Target, the ATP-dependent Clp protease ATP-binding subunit ClpC1 from Micrococcaceae: MFERFASDTRRIVGYAMDEARDSGDRRLGTEHLLLGALHEPTATGVLGVTLQQAHAAAACLDAAALQAVGLSVAGFEPTSKPAPGRKPPFSSGAKAVMATMVHRATRQHAKEITTADLLLSLLEREEQDPVTALLAAMNVDRDAVRQRLAAPL

Starting minibinder: PLSFRDRREFAAYVEELRDRPPPRRDRELTEAEREDLDRLVEGFARFVRAGEVTLSAARFTARFLAAAGRLGPLAERLRR

A model of the two together, with the target as the first chain:
Amino acid sequence: MFERFASDTRRIVGYAMDEARDSGDRRLGTEHLLLGALHEPTATGVLGVTLQQAHAAAACLDAAALQAVGLSVAGFEPTSKPAPGRKPPFSSGAKAVMATMVHRATRQHAKEITTADLLLSLLEREEQDPVTALLAAMNVDRDAVRQRLAAPL
Amino acid sequence: PLSFRDRREFAAYVEELRDRPPPRRDRELTEAEREDLDRLVEGFARFVRAGEVTLSAARFTARFLAAAGRLGPLAERLRR
């Protein structure tokens, strides 16, 4: 799968792994793929947001979810650092994103799977998907991003 | 609905849930879905009170139950 990835796309998957481990999550989700992408200037340029903004938005979403049931982040112990070298498995949503990327590149007869393929696949996620919530929290205009990704470079 | 034997069984169930979509709110829940959600509410409230739920599991479970329209029952259970 990854052997067809462009170099920046491969870096993004590696960054997403790091994001999942750093958050203490047991699976690499669609939100981690977006966070990984925001390490690369192509994605920050197209999305119009920084990695710092995305981390802040993710933290706000977590706090809001807990507050809805009367819990606060302060009521939990900080997560311990993950064991080095552990690779969290992909969530079903993240697997679907990866499959969509491959399908798009194949339909277009592309030799490489690009960062644009990844971003477009993330934008196809359902309203309730973690990555969709993160994009909305940052006020990313999905239609504008699609237009930017469709424009000739 | 069956309760969880211990925190380990609950944690394993939460990890399983990460791989499936929450029930849609725009349709009626099946009996199996309703039983699963009731079990999840009870288990979460029990183990979060005991300090046996990680932040990651707690935020996921709260978002999952919110998507399924079960935050009200969870909030009420936690107040007891």

All structures and effects below were computed rather than measured, and real binding may differ.

## Step 1: positions 19, 22 and 44

With histidine in place of binder Asp19, leucine in place of Pro22 and methionine in place of Phe44, predicted affinity fell. Asp19 had formed a salt bridge with target Arg27 and a backbone hydrogen bond with target Ser92, while Phe44 had rested on target Leu71. The variant could not be placed reliably, although losing the charge pair was a plausible cost.

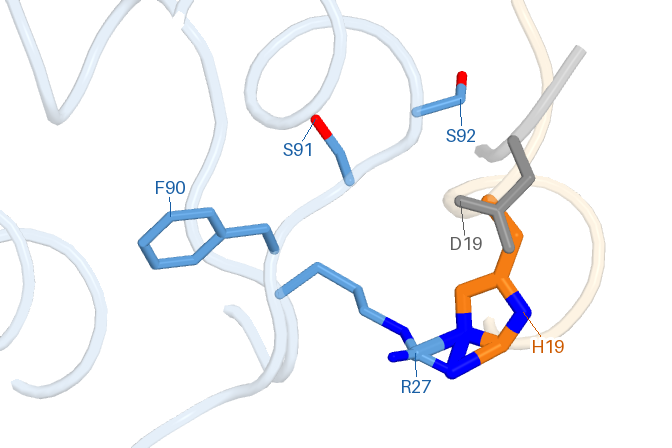
Histidine (orange) in place of binder Asp19 (gray), with target Arg27 and Ser92 (blue). Each close-up shows one of several predicted models, with close polar atoms joined by dashes; only those that persist from model to model count as bonds in the text.

## Step 2: position 66

Tyrosine in place of binder Ala66 left predicted binding about the same. Neither side chain touched the target consistently, and the parent sequence was kept.

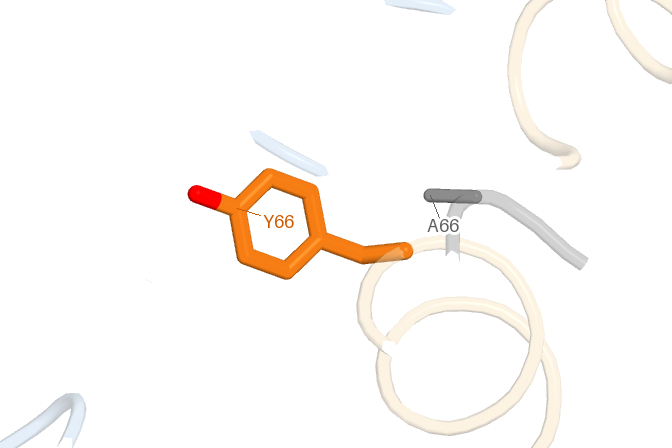
Tyrosine in place of binder Ala66, with no target residue near enough to draw.

## Step 3: position 74

Phenylalanine in place of binder Leu74 was expected neither to help nor to hurt. Both hydrophobic side chains lay against target Val69. Elsewhere, gains at target Arg26 and Arg27 may have offset lost hydrophobic packing. Leu74 stayed.

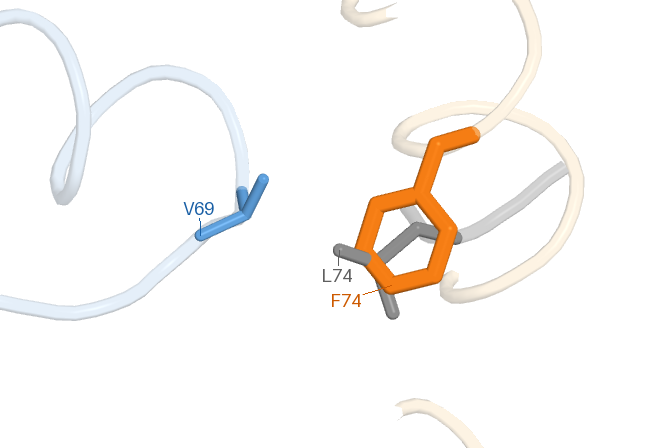
Phenylalanine in place of binder Leu74, beside target Val69.

## Step 4: positions 62, 67 and 74

Arginine in place of binder Ala62, serine in place of Ala67 and lysine in place of Leu74 were together predicted to destabilize the complex greatly. Ala62 and Leu74 had met target Ala65 and Val69, respectively. No dependable binding mode emerged, but long, charged side chains probably suited this nonpolar surface poorly.

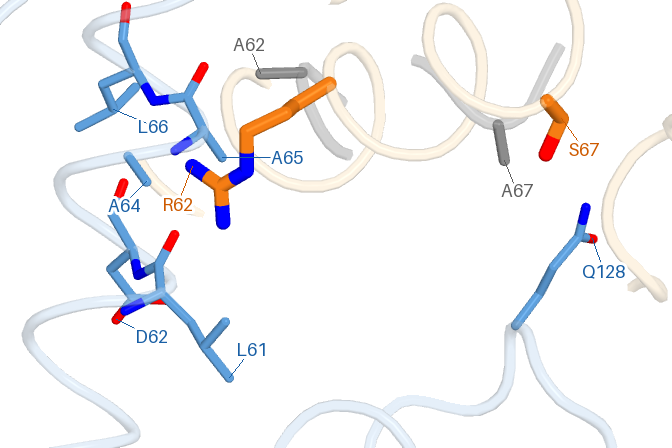
Arginine and serine in place of binder Ala62 and Ala67, overlaid on the earlier pose near target Ala65 and Gln128.

## Step 5: positions 19, 63 and 78

A variant with glutamate in place of binder Asp19, serine in place of Arg63 and phenylalanine in place of Leu78 came out behind in the prediction. Glutamate preserved the charge at greater length, serine could not reproduce the salt bridge to target Asp62, and phenylalanine enlarged a side chain that had met target Val69 and Leu71. The resulting placement was too uncertain to separate these effects.

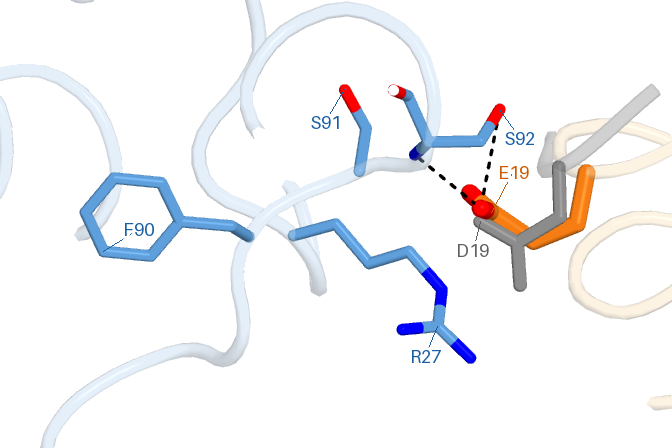
Glutamate in place of binder Asp19, near target Arg27 and Ser92.

## Step 6: positions 19 and 43

Predicted binding was weaker with threonine in place of binder Asp19 and leucine in place of Gly43. Threonine lacked the charge to pair with target Arg27. Gly43 had made no lasting target contact, but added bulk could have disturbed the binder's own packing. The variant's position on the target was unresolved.

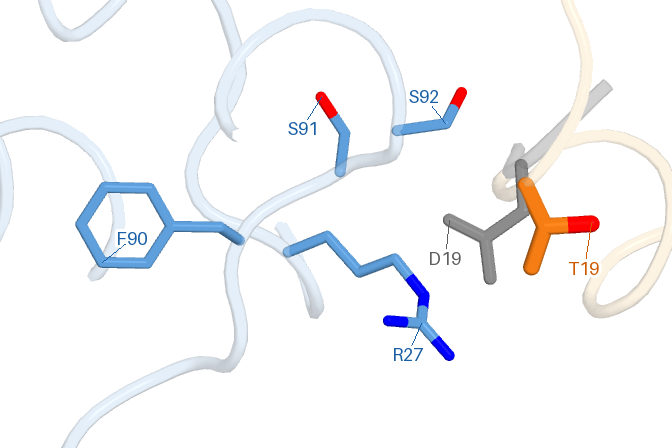
Threonine in place of binder Asp19, near target Arg27 and Ser92.

## Step 7: position 67

Serine in place of binder Ala67, alone, made little difference to predicted affinity. Both residues only grazed target Gln128, suggesting that the loss in step 4 came from the other replacements. The parent sequence was unchanged.

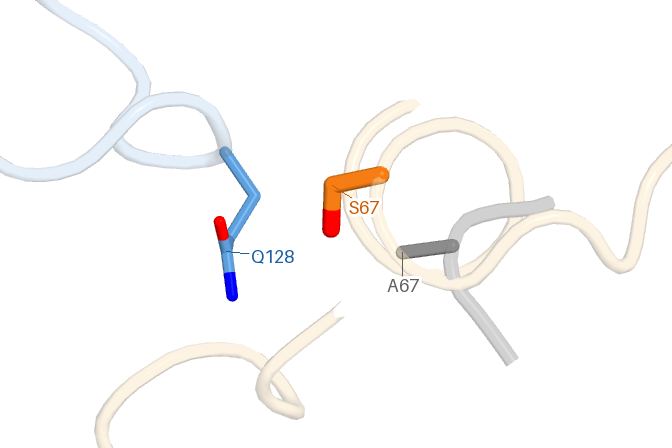
Serine in place of binder Ala67, beside target Gln128.

## Step 8: positions 54 and 62

Serine in place of binder Thr54 and lysine in place of Ala62 were jointly expected to hurt. Thr54 had only brushed target Phe76, whereas Ala62 had sat against target Ala65. No reliable arrangement was found, and crowding at position 62 was again a possible cause.

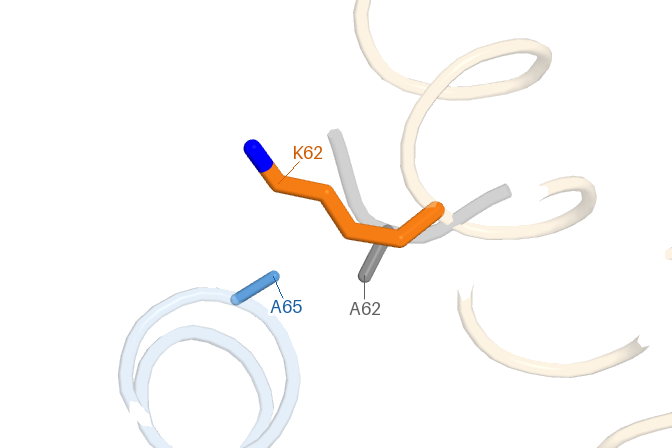
Lysine in place of binder Ala62, near target Ala65.

## Step 9: positions 15, 55 and 59

Predicted affinity fell sharply with tyrosine in place of binder Glu15, alanine in place of Leu55 and histidine in place of Arg59. On the target, Glu15 had paired with Arg26, Leu55 had covered Val73 and Phe76, and Arg59 had bridged Asp25 and Asp62. The variant, which could not be positioned with confidence, gave up two charges and a hydrophobic anchor at once.

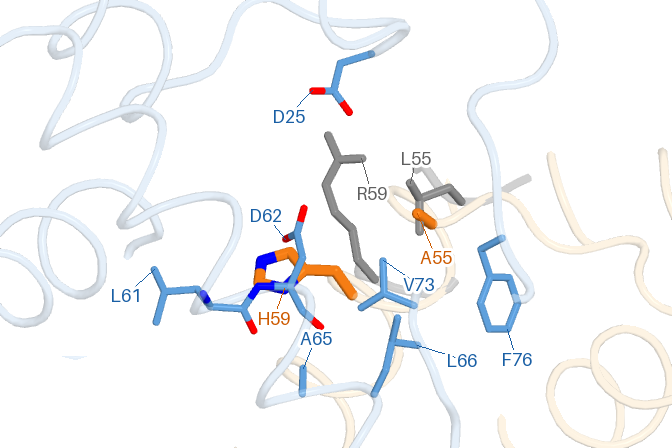
Histidine and alanine in place of binder Arg59 and Leu55, near target Asp25, Asp62, Val73 and Phe76.

## Step 10: position 54

Aspartate in place of binder Thr54 came out far ahead in the prediction and entered the parent sequence. Threonine had skimmed target Phe76, while aspartate lay against target Thr79. Binder Leu55 gained a backbone-to-backbone hydrogen bond with target Glu77, and binder Ser56 bonded to the backbone of target Gly24. Aspartate often caps the start of a helix, so it may have seated the binder's third helix better.

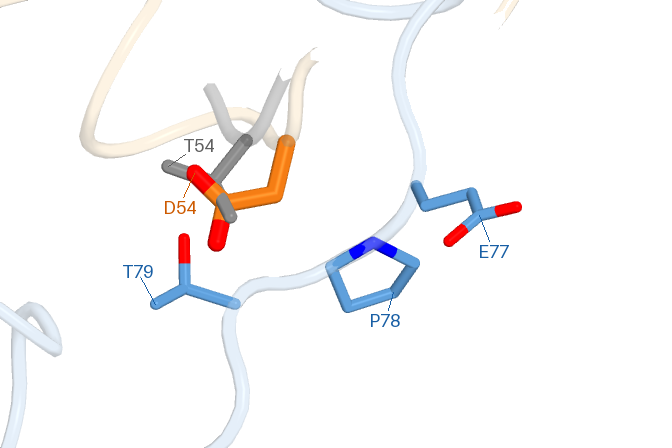
Aspartate in place of binder Thr54, beside target Glu77, Pro78 and Thr79.

## Step 11: positions 48, 56 and 60

Histidine in place of binder Val48, asparagine in place of Ser56 and lysine in place of Phe60 were predicted to stabilize the complex, and all were carried forward. Histidine reached target Phe76 as well as Leu71, and asparagine preserved serine's hydrogen bonds to target Gly24 and Thr79. Phenylalanine had found no steady partner, but lysine formed a salt bridge with target Asp25. This step alone could not apportion the gain.

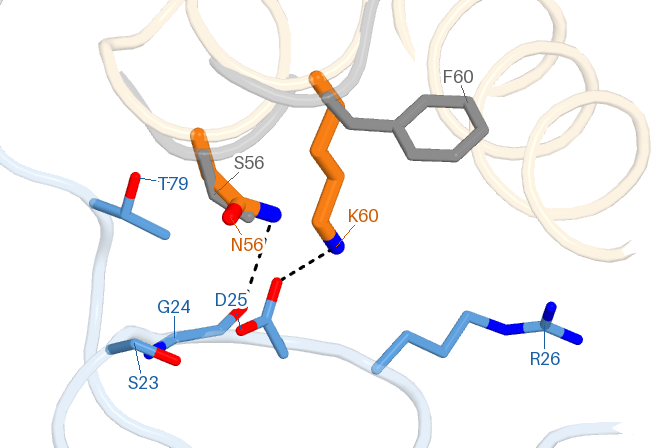
Asparagine and lysine in place of binder Ser56 and Phe60, near target Gly24, Asp25 and Thr79.

## Step 12: positions 14 and 53

Predicted affinity rose with isoleucine in place of binder Val14 and leucine in place of Val53, and both joined the parent sequence. Position 14 remained without a consistent target contact, and leucine, like valine, rested on target Phe76. Binder Asn56 and Arg59 gained hydrogen bonds to the backbone of target Ser23, so the slightly larger side chains may have acted indirectly.

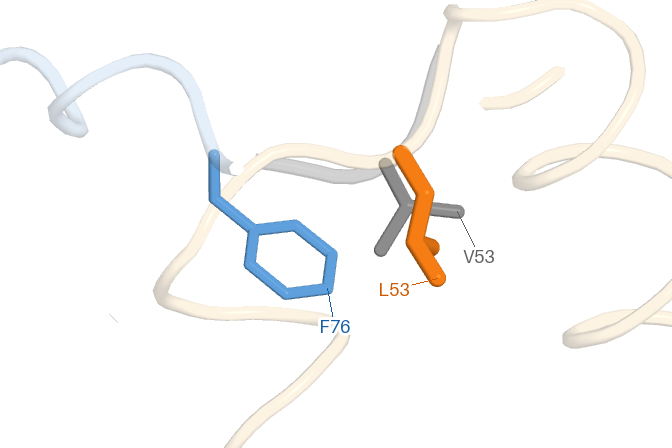
Leucine in place of binder Val53, against target Phe76.

## Step 13: position 62

Valine in place of binder Ala62 gave weaker predicted binding. It met target Ala65 and Leu66 as alanine had, but binder Asn56 lost its bond to target Ser23, and binder Arg63 no longer packed against target Asp62. Together with steps 4 and 8, this suggested that there was little room here, even for an uncharged side chain.

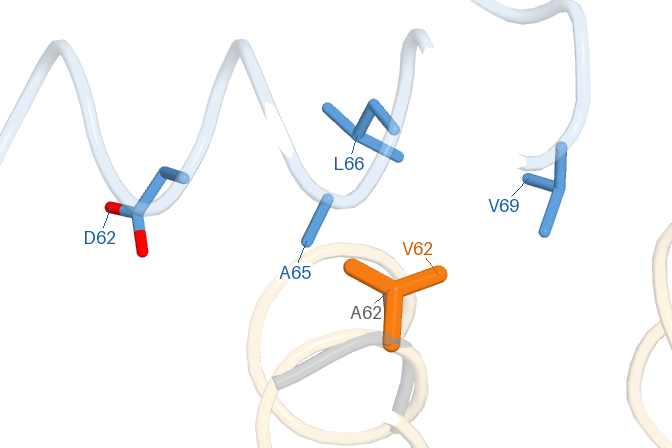
Valine in place of binder Ala62, near target Ala65 and Leu66.

## Step 14: position 59

Glutamine in place of binder Arg59 was expected to hurt badly. It still touched target Asp62 and reached Leu66, but lost the salt bridges to target Asp25 and Asp62 and the hydrogen bond to the target's Ser23 backbone. A shorter, neutral side chain apparently could not span this acidic site, consistent with step 9.

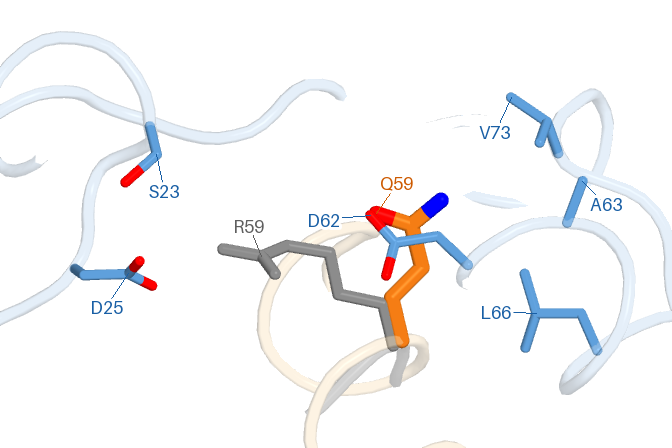
Glutamine in place of binder Arg59, near target Ser23, Asp25 and Asp62.

## Step 15: positions 44 and 53

With methionine in place of binder Phe44 and phenylalanine in place of Leu53, predicted binding was much weaker. Methionine hardly reached target Leu71, which Phe44 had covered, and the new ring at position 53 met Leu71 rather than target Phe76. Both replacements were hydrophobic, so shape was the likelier problem, though neither was tested alone.

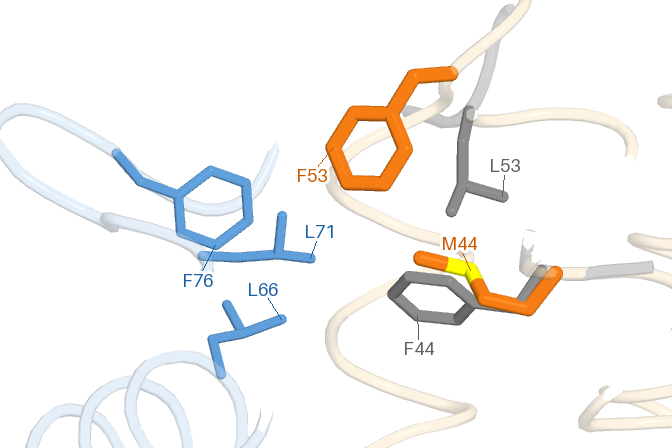
Methionine and phenylalanine in place of binder Phe44 and Leu53, near target Leu71 and Phe76.

## Step 16: position 60

Phenylalanine in place of binder Lys60 came out far behind in the prediction. The salt bridge to target Asp25 disappeared, and the ring made no stable contact. Binder Arg18 also lost its salt bridge to target Glu31. This reversal isolated one replacement from step 11 and suggested that lysine had contributed substantially there.

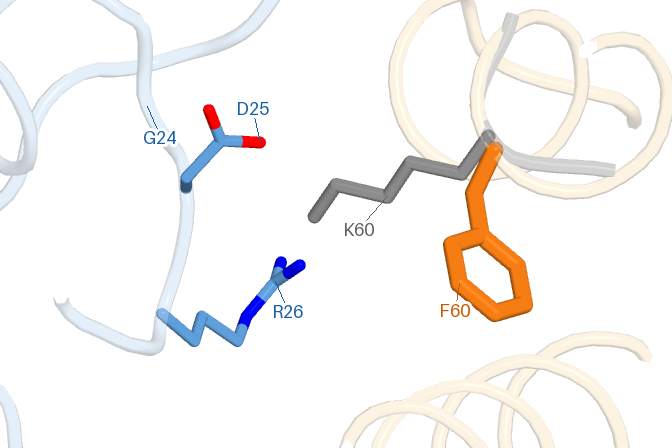
Phenylalanine in place of binder Lys60, near target Asp25.

## Step 17: positions 63 and 75

Isoleucine in place of binder Arg63 and phenylalanine in place of Ala75 were predicted to destabilize the complex severely. Arginine had lain along target Leu61, Asp62 and Ala65 and paired with Asp62, whereas isoleucine made only glancing contact. Phenylalanine met target Val69, as alanine had. The lost salt bridge was the more evident cost, but the added bulk could also have mattered.

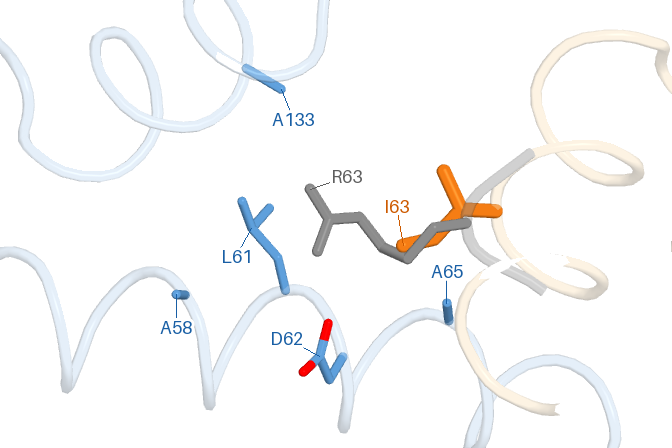
Isoleucine in place of binder Arg63, near target Leu61, Asp62 and Ala65.

## What the predictions favored

The best design came from step 12. It carried Ile14, His48, Leu53, Asp54, Asn56 and Lys60, and its predicted binding was far stronger than that of the starting design.

Final sequence: PLSFRDRREFAAYIEELRDRPPPRRDRELTEAEREDLDRLVEGFARFHRAGELDLNAARKTARFLAAAGRLGPLAERLRR

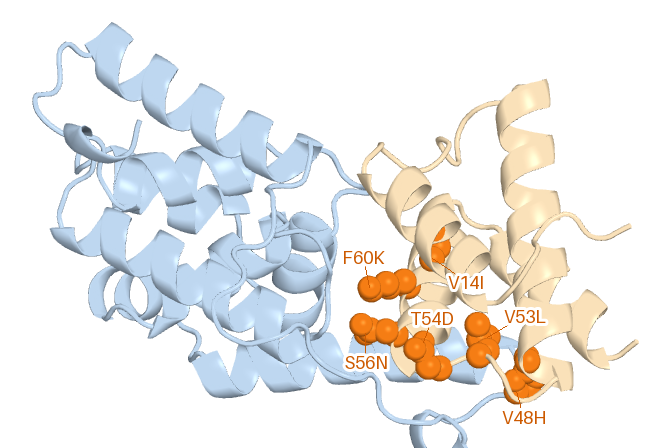
The final complex, with the target pale blue, the binder pale orange and side chains differing from the start as orange spheres.

The predictions favored long, positive side chains at binder positions 59 and 60, facing target Asp25 and, for Arg59, Asp62. They also appeared to favor binder Arg63 against target Asp62 and binder Asp19 against target Arg27, although these were only replaced in combinations. Binder Asp54 was strongly preferred to threonine, beside the hydrogen bonds that Leu55 and Asn56 made with the target's loops.

In the favored arrangement, binder Phe44, His48, Leu53 and Leu55 covered the hydrophobic patch of target Leu71, Val73 and Phe76, while binder leucines 71, 74 and 78 surrounded target Val69. Extra bulk at binder positions 66 and 74 brought no predicted benefit. The changes to avoid, by these predictions, were removing the paired charges, enlarging binder Ala62, and altering the fit at binder positions 44 and 53 together.